User: The target is a thioredoxin family protein from Deinococcus: MPVTRLEICTEHLSIEVREALLDAVWNALRISPGMVTADGNVELALAQCDPDIRPEDAPLVRVDGQEFRNVTPERLVTLMKRWSR

The starting binder is an antibody Fv: VH: EVQLVQSGAEVKKPGASVKVSCKASGYTFTGYSIHWVRQAPGQGLEWIGGIYPIAGFTKYRQKFQGRVTMTADTSTSTVYMELSSLRSEDTAVYYCARLTKDFSIRSPSGAFDVWGQGTLVTVSS VL: DVQVTQSPSSLSASVGDRVTITCRSSQSLKPPWYGDQLSWYLHKPGKAPQLLIYEASKRASGVPDRFSGSGSGTDFTLTISSLQPEDFATYYCMQIQSGPDTFGQGTKVEIK

A model of the two together, with the target as the first chain:
Amino acid sequence: MPVTRLEICTEHLSIEVREALLDAVWNALRISPGMVTADGNVELALAQCDPDIRPEDAPLVRVDGQEFRNVTPERLVTLMKRWSR
Amino acid sequence: EVQLVQSGAEVKKPGASVKVSCKASGYTFTGYSIHWVRQAPGQGLEWIGGIYPIAGFTKYRQKFQGRVTMTADTSTSTVYMELSSLRSEDTAVYYCARLTKDFSIRSPSGAFDVWGQGTLVTVSS
Amino acid sequence: DVQVTQSPSSLSASVGDRVTITCRSSQSLKPPWYGDQLSWYLHKPGKAPQLLIYEASKRASGVPDRFSGSGSGTDFTLTISSLQPEDFATYYCMQIQSGPDTFGQGTKVEIK
């Protein structure tokens, strides 16, 4: 059963910004790092993604390897609407 | 200090719509989702759906899909629940509630810790 | 959808009695590395529900010690060690592991 991997990349991520992103995922999908949604479709990870990530591109988020740059909590929630059924 | 204050009771006819408000105070509005739960006379608690105010992320119980709309106004820290095509079985007390999270142990643990006072919606001919 | 079922639907008890209410889930509420996503509420007519227990066994702030929760996975118990006059109410379990969030059908605790 394939699981879509939602990765929040840790490069250049302050604790404050990281927690805001994690709060957004909890409120939307009810998961924290290492968890899979109850329907089995989405796994959340915190990961080092690429040592060459520039500070101006952070926060970086990956969905099955597709990268999204400058992801605010608002943009992350918008991205997660694909799973809001 | 944390409060959810709901709009007043409503009386509606079948086929009409109702919009109930829930004003939040005492906490960071965009940090928590707000959920709606109802209780019809003689029945148990029934979850209707919830809204996370950032970007208006919503999730609804299937039986209400198509009839319920939840919105948030961050400028007033208020969420709204609109239920359309009302039927007599929609007569109930409607509550809003905040979903908390257990911050201290980094564990995804939540519950409805703060509730509004309830709004009676009566649907009758 | 995850279904939670309470037992019994109602019970009669006297002040001072030990009361036990059970909640069974159709799926495990225990995620890896984390606590069970099960909470308990007290509800009296004309009042908002009140959170008693979260994460299966943790008492919410201000909740008396006579309330305790136990269990894991699919089977959970709320215990009131010595029933007080203010405890006559309807009790609900709720799961938040899987959306939609679901309540048990309720257990009415009545005076004998």

Where does it sit?

Model: It covers two helical stretches, around Trp26 and Val77, and the loop carrying Arg30 and Met35. All structures and binding effects here come from computation, not measurement. H: and L: mark the antibody's heavy and light chains, each numbered sequentially, and unprefixed residues are the target's. Each trial modifies the incumbent, the best design so far.

User: What happens with H:Ala55 to Val plus H:Lys101 to Arg?

Model: The alanine touches Val77 and makes a backbone hydrogen bond with Lys81; the lysine lies against Trp26 and forms a salt bridge with Asp23. The pair is predicted to impair binding severely. No reliable pose emerges, and neither change can be blamed alone.

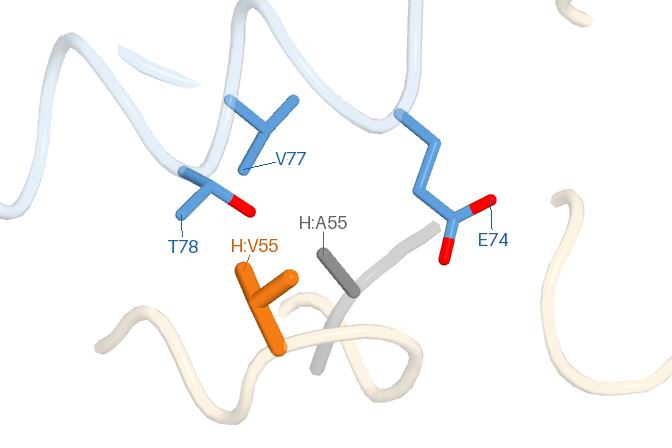
H:Ala55 to Val near Glu74, Val77 and Thr78, with the old side chain gray, the new one orange and target residues blue. The close-ups each come from a single predicted structure, whose polar contacts are dashed; the description keeps to bonds found in a majority of the models.

User: And H:Pro108 to Leu, where proline touches Trp26 and Ser32?

Model: Predicted binding is about the same, so proline stays. Leucine meets both residues, suggesting that either nonpolar side chain serves.

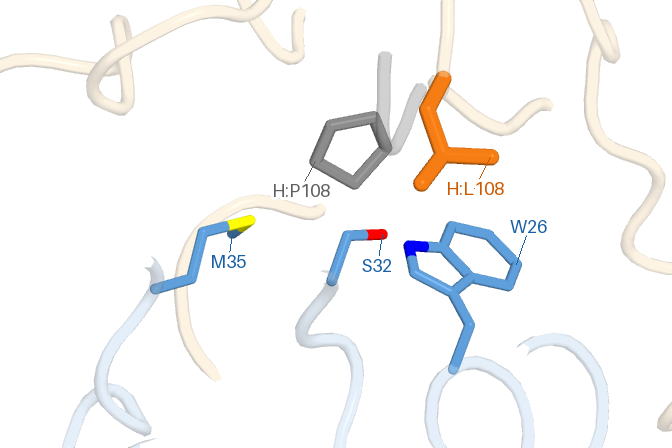
H:Pro108 to Leu, with Trp26, Ser32 and Met35.

User: What about H:Ala55 to Gln, beside Val77 and Lys81, with H:Leu99 to Trp, where leucine rests on Arg30?

Model: This variant underperforms badly in silico and cannot be placed with confidence. Both side chains grow, so crowding at either position is plausible.

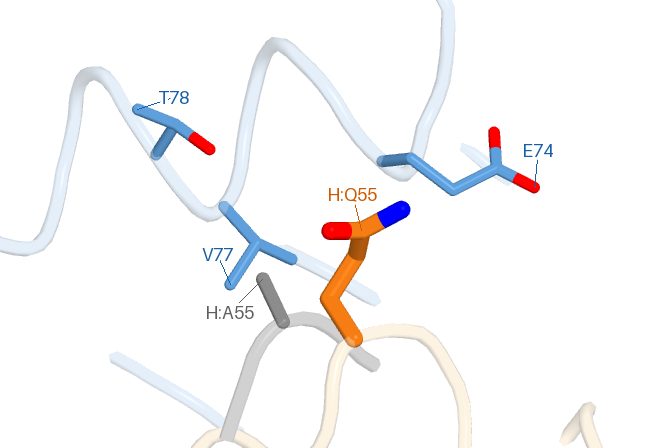
H:Ala55 to Gln, with Glu74, Val77 and Thr78.

User: L:Gly99, in CDR-L3, has no steady target contact. How does L:Gly99 to Tyr fare?

Model: It is expected to be a much stronger binder and becomes the incumbent. Tyrosine hydrogen-bonds to the Ala28 backbone and lies against Leu29 and Arg30, while H:Phe57 gains Leu29 and Trp83. The ring probably fills unused space, with its hydroxyl adding a polar anchor.

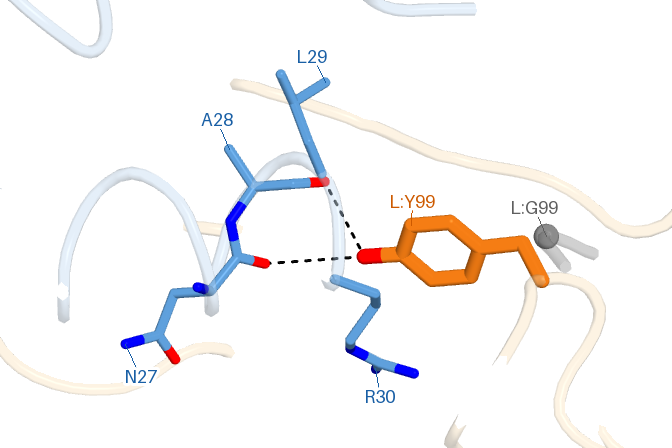
L:Gly99 to Tyr, with Asn27, Ala28, Leu29 and Arg30.

User: Suppose H:Phe57 to Ala comes with L:Tyr99 to Asp?

Model: The phenylalanine touches Ala28, Leu29, Met80, Lys81, Trp83 and Ser84, and the tyrosine spans Ala28 to Arg30. Replacing both is predicted to impair binding greatly, leaving no dependable pose. Lost aromatic packing is a likely cause, though each ring's share is unknown.

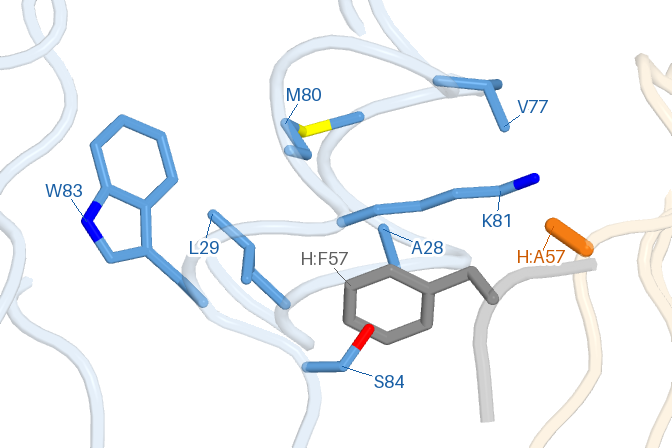
H:Phe57 to Ala, with Ala28, Leu29, Val77, Met80, Lys81, Trp83 and Ser84.

User: How about H:Gly56 to Glu plus L:Ile96 to Gln?

Model: The glycine grazes Lys81; the isoleucine meets Trp26 and has a backbone hydrogen bond with Arg30. This pair underperforms the incumbent in silico. Glutamate still only grazes Lys81, and glutamine scarcely reaches Trp26 or Arg30. Weaker hydrophobic contact there may contribute, despite gains elsewhere.

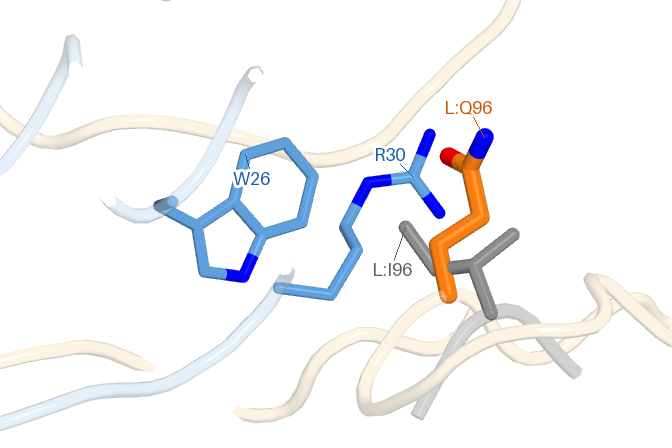
L:Ile96 to Gln, with Trp26 and Arg30.

User: H:Asp102, in CDR-H3, lacks a consistent target partner. What does H:Asp102 to Arg do?

Model: It is predicted to improve binding and is carried forward. Arginine lies against Trp26 and makes a backbone hydrogen bond with Asp23, while neighbouring H:Phe103 gains Glu19 and Leu22. A positive charge probably suits this acidic helix better than a negative one.

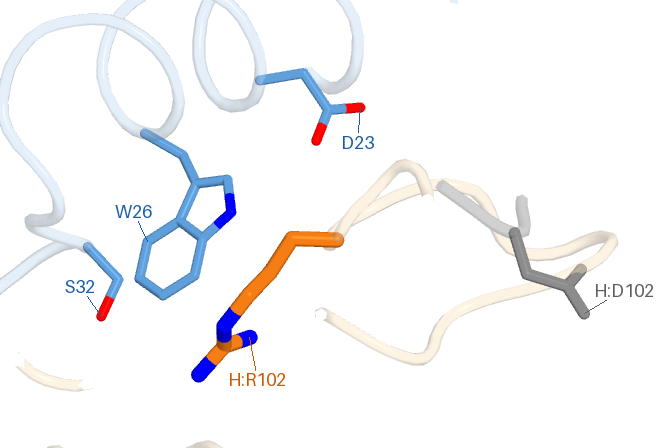
H:Asp102 to Arg, with Asp23, Trp26 and Ser32, the old binder overlaid on the new pose.

User: And L:Asp101 to Lys, where aspartate forms a salt bridge with Arg30?

Model: A far weaker binder is expected, with no trustworthy pose. Reversing the charge presumably turns attraction to Arg30 into repulsion.

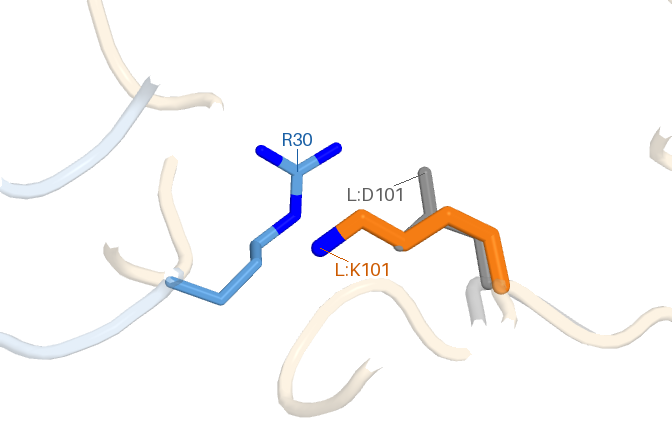
L:Asp101 to Lys beside Arg30, the variant overlaid on the earlier design's pose.

User: What of H:Thr100 to Gly together with L:Gln97 to Tyr?

Model: The threonine makes no lasting target contact, and the glutamine touches Met35. The pair outperforms the incumbent in silico, so both changes are kept. Glycine brushes Trp26, tyrosine rests on Met35, and H:Arg102 gains a hydrogen bond to Ser32. Glycine may let CDR-H3 settle, or the ring may suit methionine better; this trial cannot separate them.

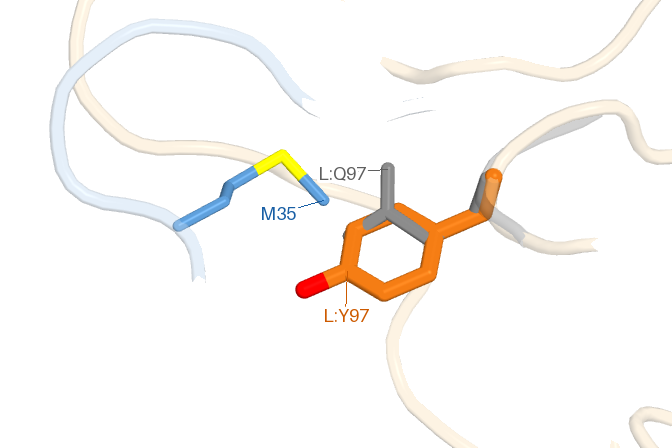
L:Gln97 to Tyr, with Met35.

User: What if H:Ala55 to His accompanies L:Tyr99 to Asp?

Model: The alanine meets Val77 and Lys81. The tyrosine now touches Leu29 and hydrogen-bonds to Arg30 and the Asn27 backbone. This combination underperforms heavily in silico, and its pose is uncertain. Crowding by histidine, loss of the tyrosine ring, or both could be responsible.

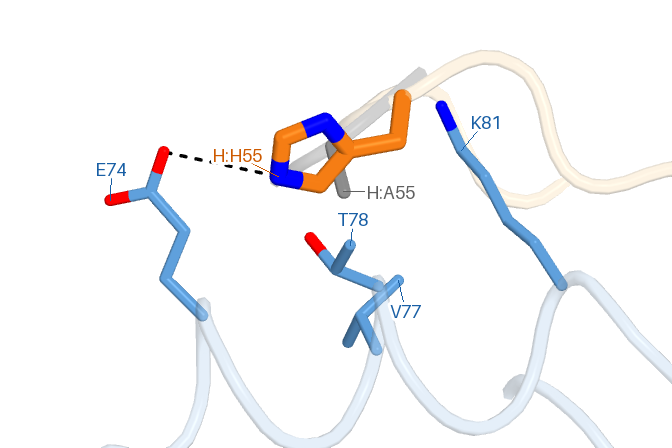
H:Ala55 to His, with Glu74, Val77, Thr78 and Lys81.

User: L:Tyr34, in CDR-L1, lies against Ser32 and Pro33. How does L:Tyr34 to Phe compare?

Model: It performs about equally in silico, and tyrosine stays. Phenylalanine keeps Ser32 but not Pro33, so the hydroxyl seems to add little.

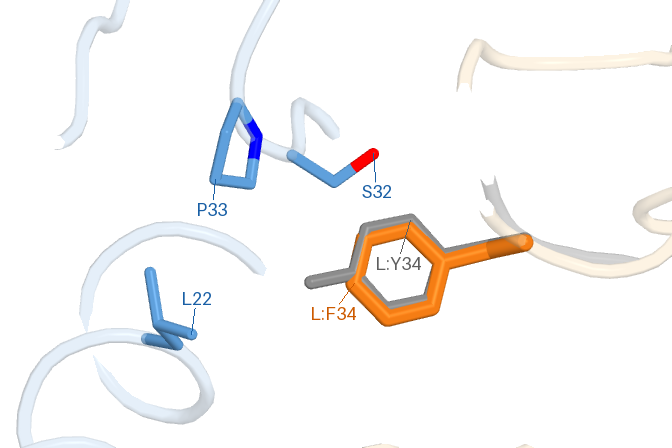
L:Tyr34 to Phe, with Leu22, Ser32 and Pro33.

User: And H:Tyr52 to Leu, where the CDR-H2 ring covers Ala24, Asn27 and Val77?

Model: That is predicted to impair binding. Leucine retains Asn27 and Val77 but loses Ala24, and H:Ile105 loses its backbone hydrogen bond with Glu19. The broader ring probably bridges the two helices better.

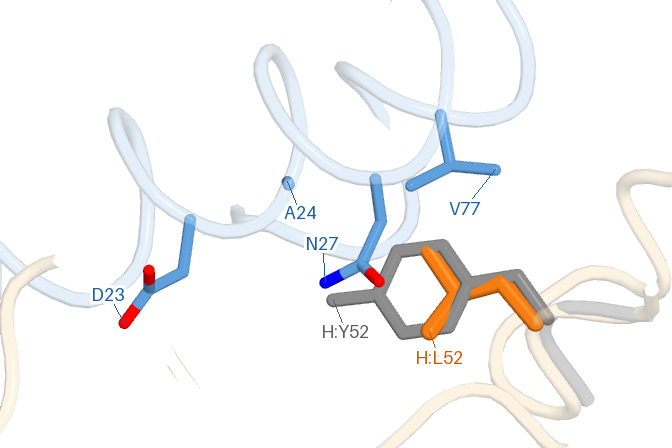
H:Tyr52 to Leu, with Asp23, Ala24, Asn27 and Val77.

User: L:Ser98 just skims Arg30 and Ala38. What comes of L:Ser98 to Asp?

Model: Expected binding hardly moves, so serine remains. Aspartate touches Ala38 but forms no salt bridge with Arg30. H:Lys59 gains a hydrogen bond to the Arg85 backbone while L:Tyr99 loses Leu29, perhaps an even trade.

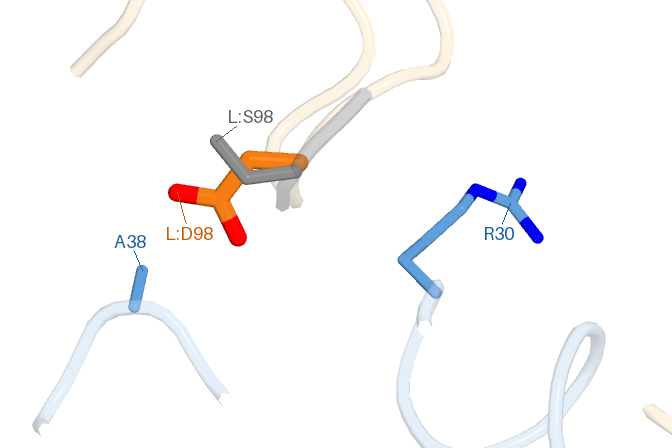
L:Ser98 to Asp, with Arg30 and Ala38.

User: How do H:Tyr52 to Asp and H:Ile54 to Val do together?

Model: The tyrosine covers Ala24, Asn27 and Val77, and the isoleucine meets Pro73, Glu74 and Val77. The variant is expected to be a much weaker binder. Aspartate keeps only Val77, valine has no stable contact, and H:Phe57 loses Val77. The shorter side chains likely leave this largely nonpolar patch poorly covered.

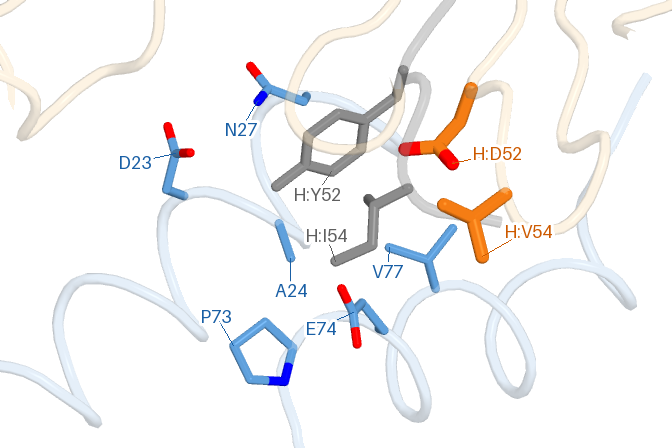
H:Tyr52 to Asp and H:Ile54 to Val, with Asp23, Ala24, Asn27, Pro73, Glu74 and Val77.

User: What about H:Gly100 to Ile, where glycine lightly touches Trp26?

Model: It underperforms by a wide margin in silico. Isoleucine finds no steady partner, H:Arg102 loses Trp26 and Ser32, and H:Phe103 loses Glu19. Like the earlier threonine, isoleucine branches near the backbone, which may hinder the loop shape its neighbours need.

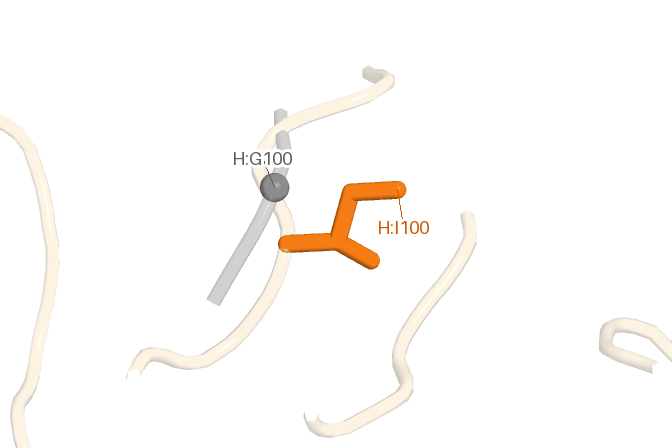
H:Gly100 to Ile, with no target residue close enough to draw.

User: Which design is best overall?

Model: The incumbent carrying L:Gly99 to Tyr, H:Asp102 to Arg, H:Thr100 to Gly and L:Gln97 to Tyr. It is expected to be a far stronger binder than the start, and its interface is modelled with confidence.

Its sequence is: VH: EVQLVQSGAEVKKPGASVKVSCKASGYTFTGYSIHWVRQAPGQGLEWIGGIYPIAGFTKYRQKFQGRVTMTADTSTSTVYMELSSLRSEDTAVYYCARLGKRFSIRSPSGAFDVWGQGTLVTVSS VL: DVQVTQSPSSLSASVGDRVTITCRSSQSLKPPWYGDQLSWYLHKPGKAPQLLIYEASKRASGVPDRFSGSGSGTDFTLTISSLQPEDFATYYCMQIYSYPDTFGQGTKVEIK

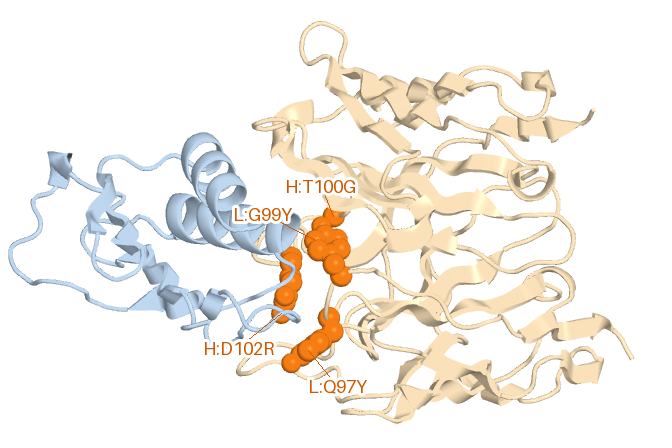
The whole final complex, target pale blue and binder pale orange, with side chains that differ from the start as orange spheres.

User: What does this target want from a binder?

Model: The predictions favor aromatic and nonpolar cover around Val77 from H:Tyr52, H:Ile54 and H:Phe57, probably with a small residue at H:55, though only H:Tyr52 is varied alone. At Arg30, they favor the negative charge of L:Asp101 and the ring of L:Tyr99. Along Glu19, Asp23 and Trp26, they favor positive H:Arg102 beside aromatic H:Phe103, supported by flexible H:Gly100 and probably hydrophobic L:Ile96. L:Tyr97 covers Met35, while H:108, L:34 and L:98 tolerate the replacements tried.

They argue against a positive charge at L:101, branched bulk at H:100, and trading the central aromatic rings for smaller or acidic side chains.